Student: The target is a helicase from Pasteurellaceae, possibly just one domain of it.

Target sequence: MEIIFNELNDDGFIYQYADFYVNDVAYTISFTYAVEGSLDFDEVISRLTRGKHTYTVEFSLSEIFYDDHYQGELYSAPKNYHLTKSKYQNLKEVLFSLIFRHYQRYNPDCYFIVADRLSLQKMYRQMCNSPSEALRNFKAILGLGLNGECFLILTPNYKNYQE

Starting binder: KIPSRFLSFIFRILKLAFFTAVEKARNDDDDDDDSISEEEAKEIFQKALSKQPQIPPELVEELLNELLEEVFS

Modelled complex:
Amino acid sequence: MEIIFNELNDDGFIYQYADFYVNDVAYTISFTYAVEGSLDFDEVISRLTRGKHTYTVEFSLSEIFYDDHYQGELYSAPKNYHLTKSKYQNLKEVLFSLIFRHYQRYNPDCYFIVADRLSLQKMYRQMCNSPSEALRNFKAILGLGLNGECFLILTPNYKNYQE
Amino acid sequence: KIPSRFLSFIFRILKLAFFTAVEKARNDDDDDDDSISEEEAKEIFQKALSKQPQIPPELVEELLNELLEEVFS
């Protein structure tokens, strides 16, 4: 069954999102268009994303994503993805699939990912080191940012050299 | 009106930019004191903010206070 991403384009704020379930818990993944200059805080990240069609990727519990009044942790990471080992593996597989389907639809050059806690950083590292078959032609760059919390995923559309 | 979902993304990027520049400022200071002043931290925050879409001023103040508390706690 084809996944349909909901898209918003609100005066230059472009993002797509989709709901998914892992072990009966509802999550929402979102892909936010990275406007030019927004990733200039790090020299390596800036160089790799300059002039590239880039989306940032994040997910959260659907109840947090859809709560317009959620302000208690607006500037903090969404908390409490209480993850068992089996839920963790299922979550990784679903995230791989959603990233690949987004790539099929929107064809960006790369994805930028930030782990807002150590458990997510560990999960994203594992995903980068053991990608699904669908993402075998994608390249992962780990260890970006002050504490290795940033990740870049280069899609098959990524072209590193011009002239 | 910026959707609250997009505000969370903007704040995350702003926090990354702020702490990256704070760490760079600490490392570029050649003395043995790795501290930065509150004024330096505010200047770093304003520079990072200038690269983001306009945010309601009350939310900017709240975020700045949270970041300063984290740096100077």

Tutor: Every structure and every change in binding here is computed, not measured, and reflects how a prediction rates each variant's interface.

Student: How does arginine in place of the binder's Glu23 affect the bound state?

Tutor: It is predicted to be essentially unaltered. Both side chains, on the first helix, lie against the target's Leu146, and arginine adds a hydrogen bond to that residue's backbone. Charge seems to matter little here, and the starting design remains the running best.

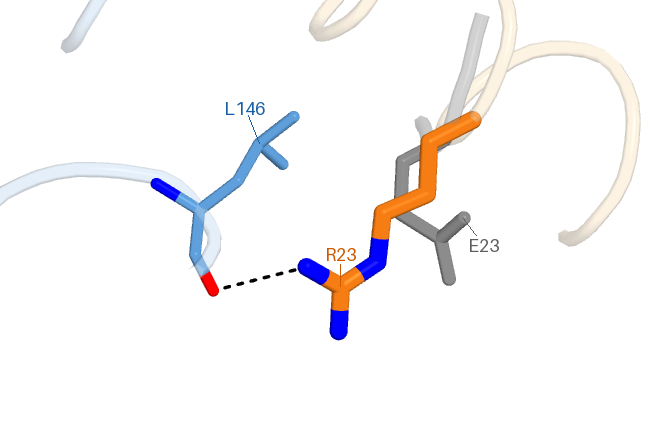
Arginine replacing Glu23 beside target Leu146, with the old side chain gray, the new one orange and the target's residues blue. Throughout, dashed lines are the polar contacts of just the one model drawn; the text follows the consensus of the predictions, so the two can differ.

Student: Does serine in place of Glu62 tighten or loosen the complex?

Tutor: Neither; it rates about the same in the model. Glu62, on the third helix, rests against the target's Tyr75. The serine candidate cannot be placed reliably, so its contacts explain nothing.

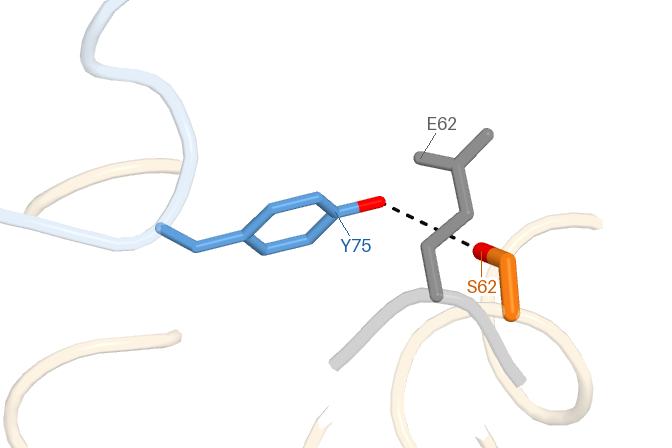
Serine replacing Glu62, with target Tyr75.

Student: With tyrosine in place of Pro53, should we expect improvement?

Tutor: No, expect no meaningful change. Tyrosine keeps this loop position's contact with target Phe13, reaches Val35 and hydrogen-bonds to the backbone of Tyr33. More contacts need not mean a better design.

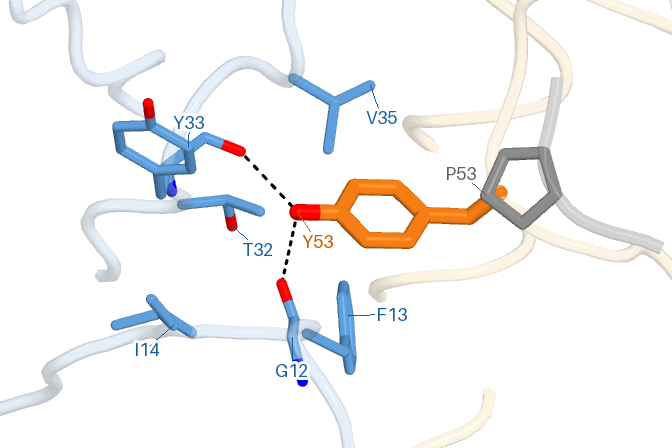
Tyrosine replacing Pro53, near target Phe13, Tyr33 and Val35.

Student: What does serine in place of Phe9 do to the bound state?

Tutor: It is predicted to be greatly stabilised, and this becomes the running best. The ring lay against Thr32 and Thr56 on the target's strands; serine only grazes them and Glu58. Meanwhile binder Ser8 hydrogen-bonds to Glu58, binder Ile13 reaches target Leu39, and binder Phe6 trades Thr32 for target Tyr17. The bulky ring probably kept the first helix from settling.

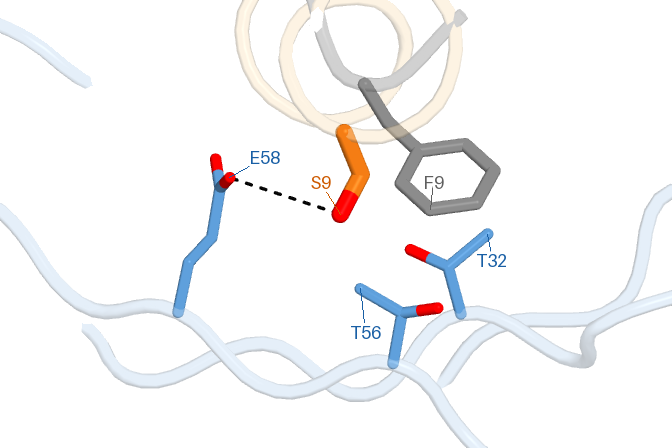
Serine replacing Phe9, facing target Thr32, Thr56 and Glu58.

Student: Do lysine in place of Ser9 and phenylalanine in place of Leu16 tighten or loosen the complex?

Tutor: They loosen the modelled complex greatly, leaving no trustworthy arrangement. Leu16 had nestled among the target's Phe41, Val114, Glu149 and Cys150. Both replacements add bulk, so crowding is plausible, but neither can be blamed alone.

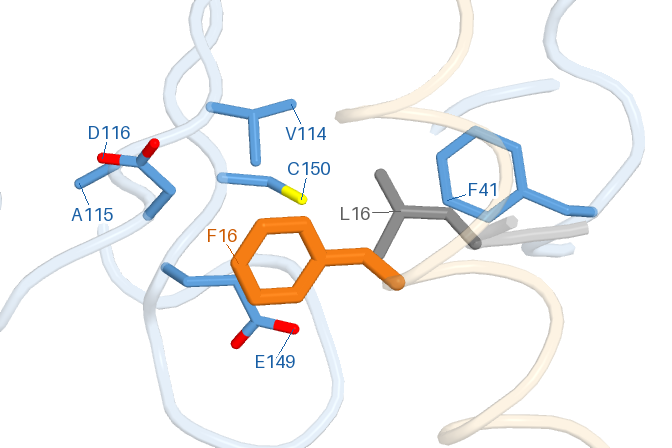
Phenylalanine replacing Leu16, among target Phe41, Val114, Glu149 and Cys150.

Student: Should we expect improvement from arginine alone in place of Ser9?

Tutor: No, expect a decline. Arginine forms a salt bridge with target Glu58 and a hydrogen bond to target Ser30, but binder Ser8 loses its bond to Glu58. As with phenylalanine, size appears to cost more than the contacts repay.

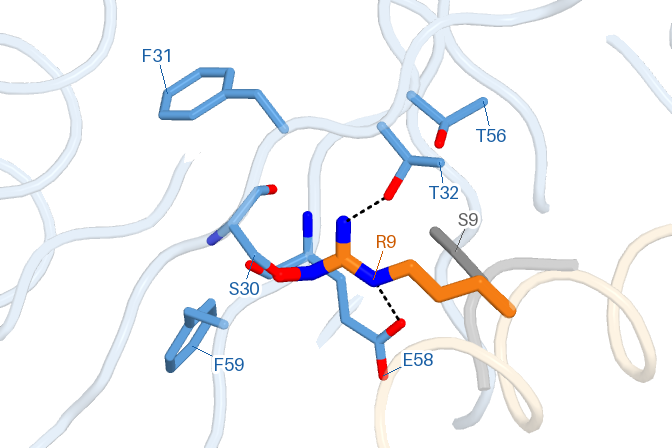
Arginine replacing Ser9, near target Ser30 and Glu58.

Student: How does the bound state respond to leucine in place of Arg5?

Tutor: It is predicted to be destabilised. Both residues touch the target's Phe65, so the contacts don't explain it. Losing a positive charge near an acidic surface might contribute.

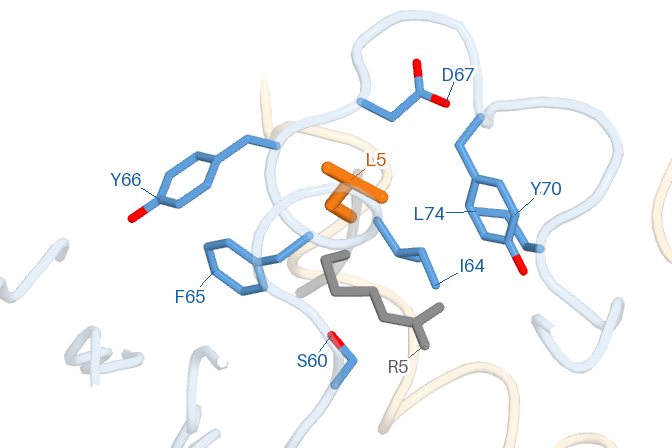
Leucine replacing Arg5, beside target Phe65.

Student: Is the complex tighter or looser with arginine in place of Ile13?

Tutor: Much looser in the model. Isoleucine sits against target Leu39 and Thr56; arginine keeps only Thr56. Binder Glu62 gains a hydrogen bond to target Tyr75, but binder Ser8 lets go of Glu58 and Pro53 leaves target Val35. A long, charged side chain probably suits this largely nonpolar spot badly.

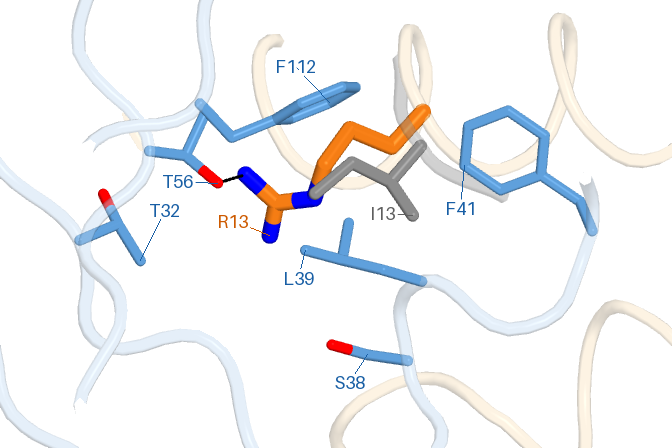
Arginine replacing Ile13, near target Leu39 and Thr56.

Student: Would leucine in place of Lys15 improve the binder?

Tutor: No, expect much the same. Lysine only brushes target Tyr75, and leucine finds no lasting partner. Contacts appear elsewhere, including binder Ile13 with target Phe41, without a net benefit.

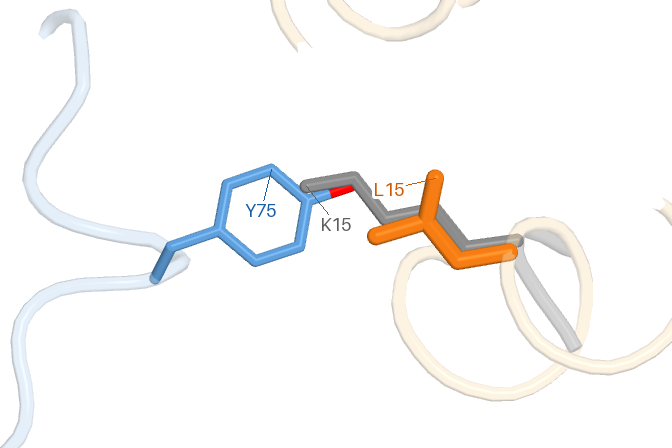
Leucine replacing Lys15, with target Tyr75.

Student: What is the effect on the bound state of leucine in place of Phe6?

Tutor: The prediction is destabilisation. The ring, early in the first helix, meets an aromatic cluster on the target: Phe13, Tyr15, Tyr17 and Phe65. Leucine reaches only Phe13 and Tyr15, and binder Pro53 loses target Val35. Being hydrophobic seems insufficient without the ring's breadth.

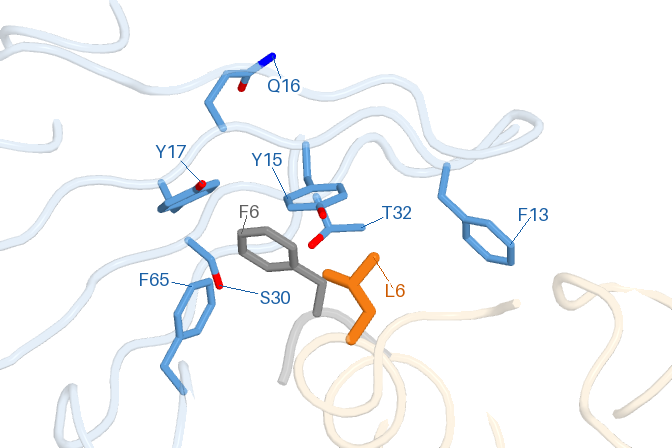
Leucine replacing Phe6, among target Phe13, Tyr15, Tyr17 and Phe65.

Student: Does methionine in place of Thr20 tighten or loosen things?

Tutor: Neither; the modelled complex is about as tight. Threonine touches target Phe41, and methionine extends to Asp42, Gly145 and Leu146 as well. Spreading a flexible side chain over this rim apparently adds little.

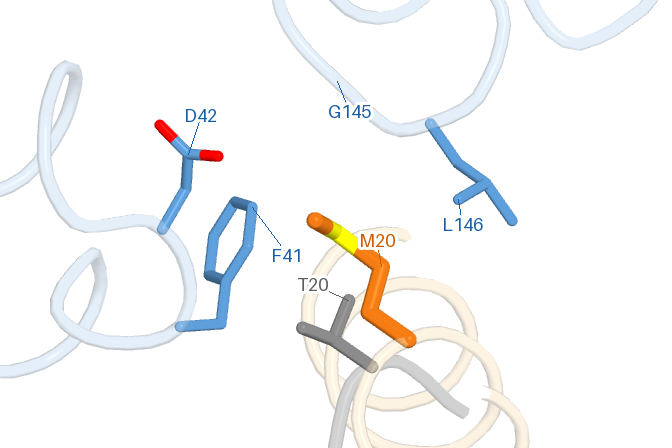
Methionine replacing Thr20, near target Phe41, Asp42, Gly145 and Leu146.

Student: Should asparagine in place of Ser4 help?

Tutor: No meaningful change is expected. Serine skims the target's Asp68, Gln71 and Leu74, and asparagine makes no consistent contact, so there was probably little to lose.

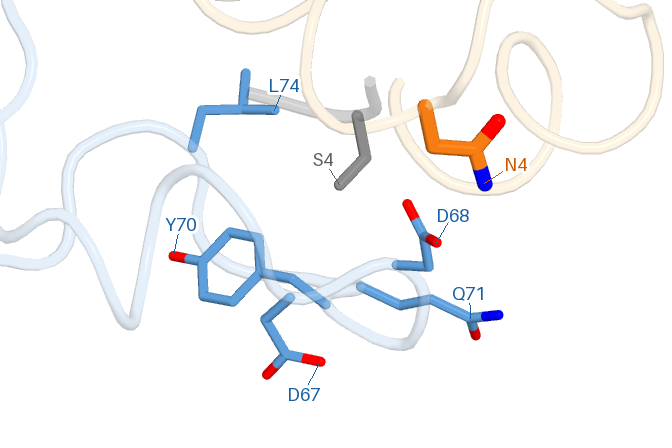
Asparagine replacing Ser4, near target Asp68, Gln71 and Leu74.

Student: How does the bound state fare with leucine in place of Ile13 and lysine in place of Glu23?

Tutor: It is predicted to be destabilised. Leucine keeps target Leu39 and Thr56 and adds Phe112, while lysine stays against Leu146, so the contacts offer no explanation. Since arginine was tolerated at 23, isoleucine's shape may matter at 13, but this pair cannot establish that.

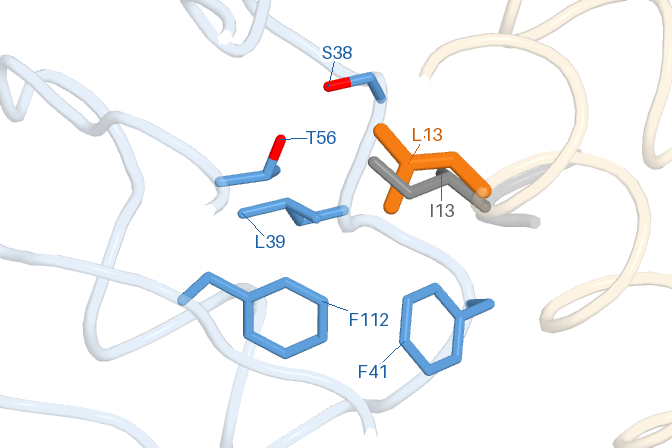
Leucine replacing Ile13, near target Leu39, Thr56 and Phe112.

Student: Does alanine in place of Ser9 tighten or loosen the complex?

Tutor: It tightens the modelled complex, giving a new running best. Where serine made glancing contact, alanine fits against target Thr32 and Thr56, and its backbone hydrogen-bonds to Glu58. Binder Ile10 gains Thr32 and binder Gln54 engages target Gly12 and Phe13, though Arg5 leaves Phe65. A methyl group, which also favors helices, seems to fill the space without crowding it.

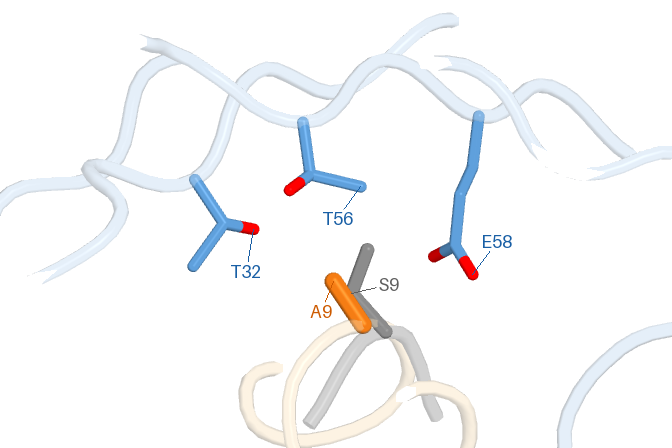
Alanine replacing Ser9, facing target Thr32, Thr56 and Glu58.

Student: With lysine in place of Arg12 and histidine in place of Gln54, should we expect a better binder?

Tutor: Yes, improvement is expected, and both carry into the running best. Lysine keeps the salt bridges to target Glu58 and Asp116, lying closer along Glu58 and leaving Val114. Histidine, in the loop, keeps the contact with target Phe13 and the hydrogen bond to Gly12's backbone, now also resting against Gly12. Binder Glu66 gains target Tyr75. Either replacement, or both, could be responsible.

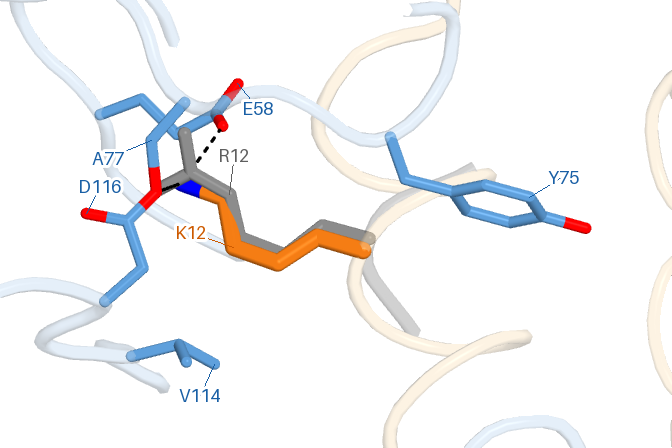
Lysine replacing Arg12, near target Glu58, Val114 and Asp116.

Student: What happens to the bound state with proline in place of Phe19 and isoleucine in place of Leu63?

Tutor: It is predicted to be severely destabilised, with no dependable placement of the binder. Phe19 hardly met target Leu146, whereas Leu63, on the third helix, lay against target Leu74 and Tyr75 and made a backbone hydrogen bond to Tyr75. Proline could break the first helix, or isoleucine could fit poorly; the effects aren't separated.

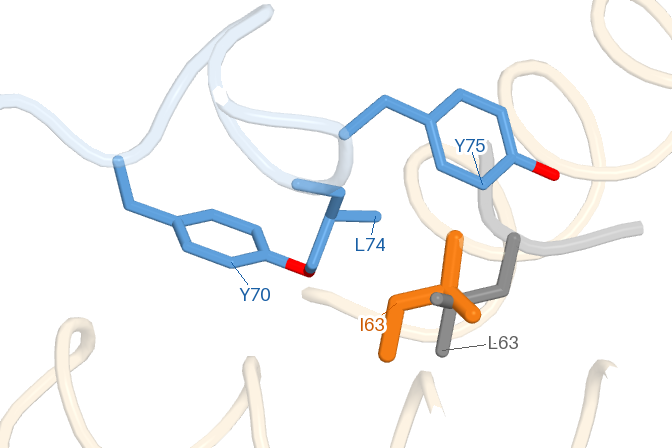
Isoleucine replacing Leu63, beside target Leu74 and Tyr75.

Student: Does glycine in place of Ala17 make the complex tighter or looser?

Tutor: Far looser in the model. Alanine's methyl presses on target Phe41, which glycine scarcely reaches. The binder's loop suffers too: Gln52 loses target Ser38, and His54 loses Gly12. Glycine probably both leaves a gap and makes the helix less stable.

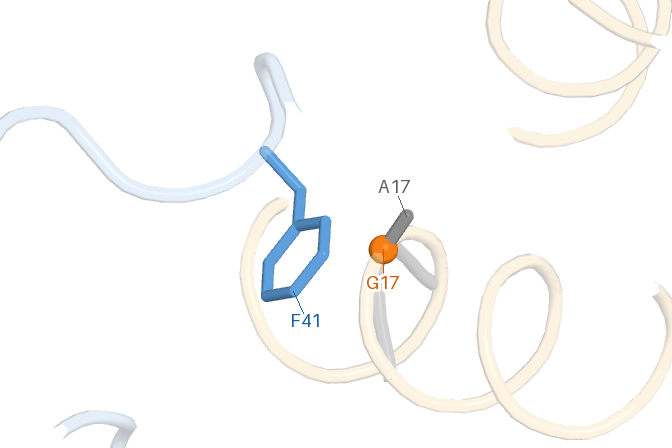
Glycine replacing Ala17, beside target Phe41.

Student: Should we expect improvement with glutamate in place of Ser4 and phenylalanine in place of Leu7?

Tutor: No, expect no real change. Glutamate lightly touches target Tyr70 and Leu74, where serine had no stable contact, and phenylalanine meets target Phe13 as leucine did. Binder Ile2 gains target Leu8 and Asp10, but the running best stands.

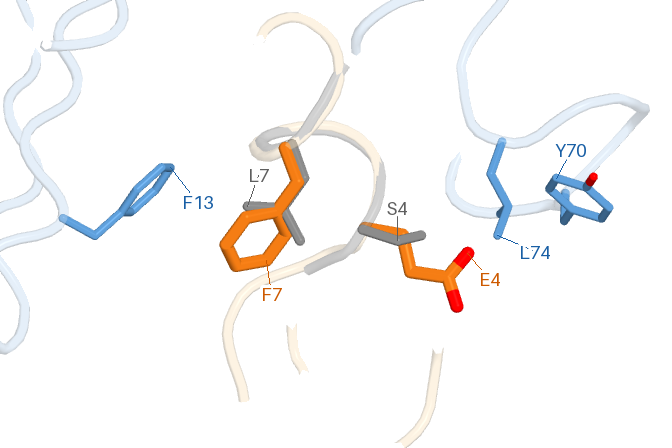
Phenylalanine replacing Leu7 and glutamate replacing Ser4, with target Phe13, Tyr70 and Leu74.

Student: Which design is best overall?

Tutor: The one carrying Ala9, Lys12 and His54. It is predicted to be far better than the start, with a confidently modelled interface.

Final binder: KIPSRFLSAIFKILKLAFFTAVEKARNDDDDDDDSISEEEAKEIFQKALSKQPHIPPELVEELLNELLEEVFS

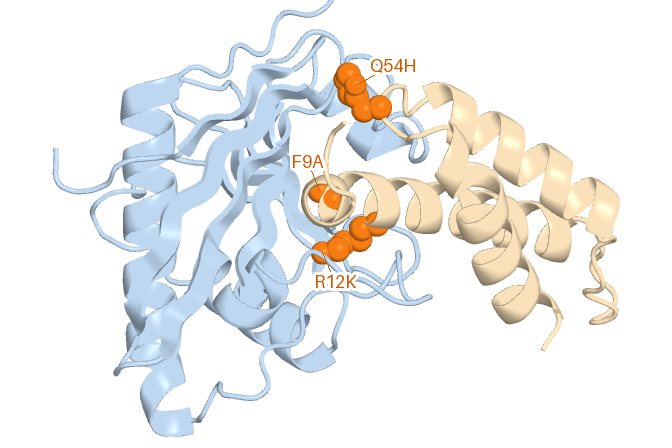
The whole final complex, with the target pale blue, the binder pale orange and side chains that differ from the start as orange spheres.

Student: So what does this target want from a binder?

Tutor: The predictions favor a first helix that sits close against the target's strands. Binder position 9 should be small, ideally alanine, facing target Thr32 and Thr56. They favor phenylalanine at 6 for the aromatic cluster, isoleucine at 13 by target Leu39, alanine at 17 against target Phe41, and arginine over leucine at 5. A positive residue at 12 pairs with target Glu58 and Asp116, with lysine favored in combination with His54. Leu16 and Leu63 make substantial contacts and look worth keeping, though neither was replaced alone.

The predictions argue against bulk at 9, arginine at 13, glycine at 17 and, less certainly, proline within the first helix. The replacements tried at 4, 7, 15, 20, 53 and 62, and arginine at 23, make little predicted difference, so a close fit at the centre appears to count for more than extra contacts around the edge.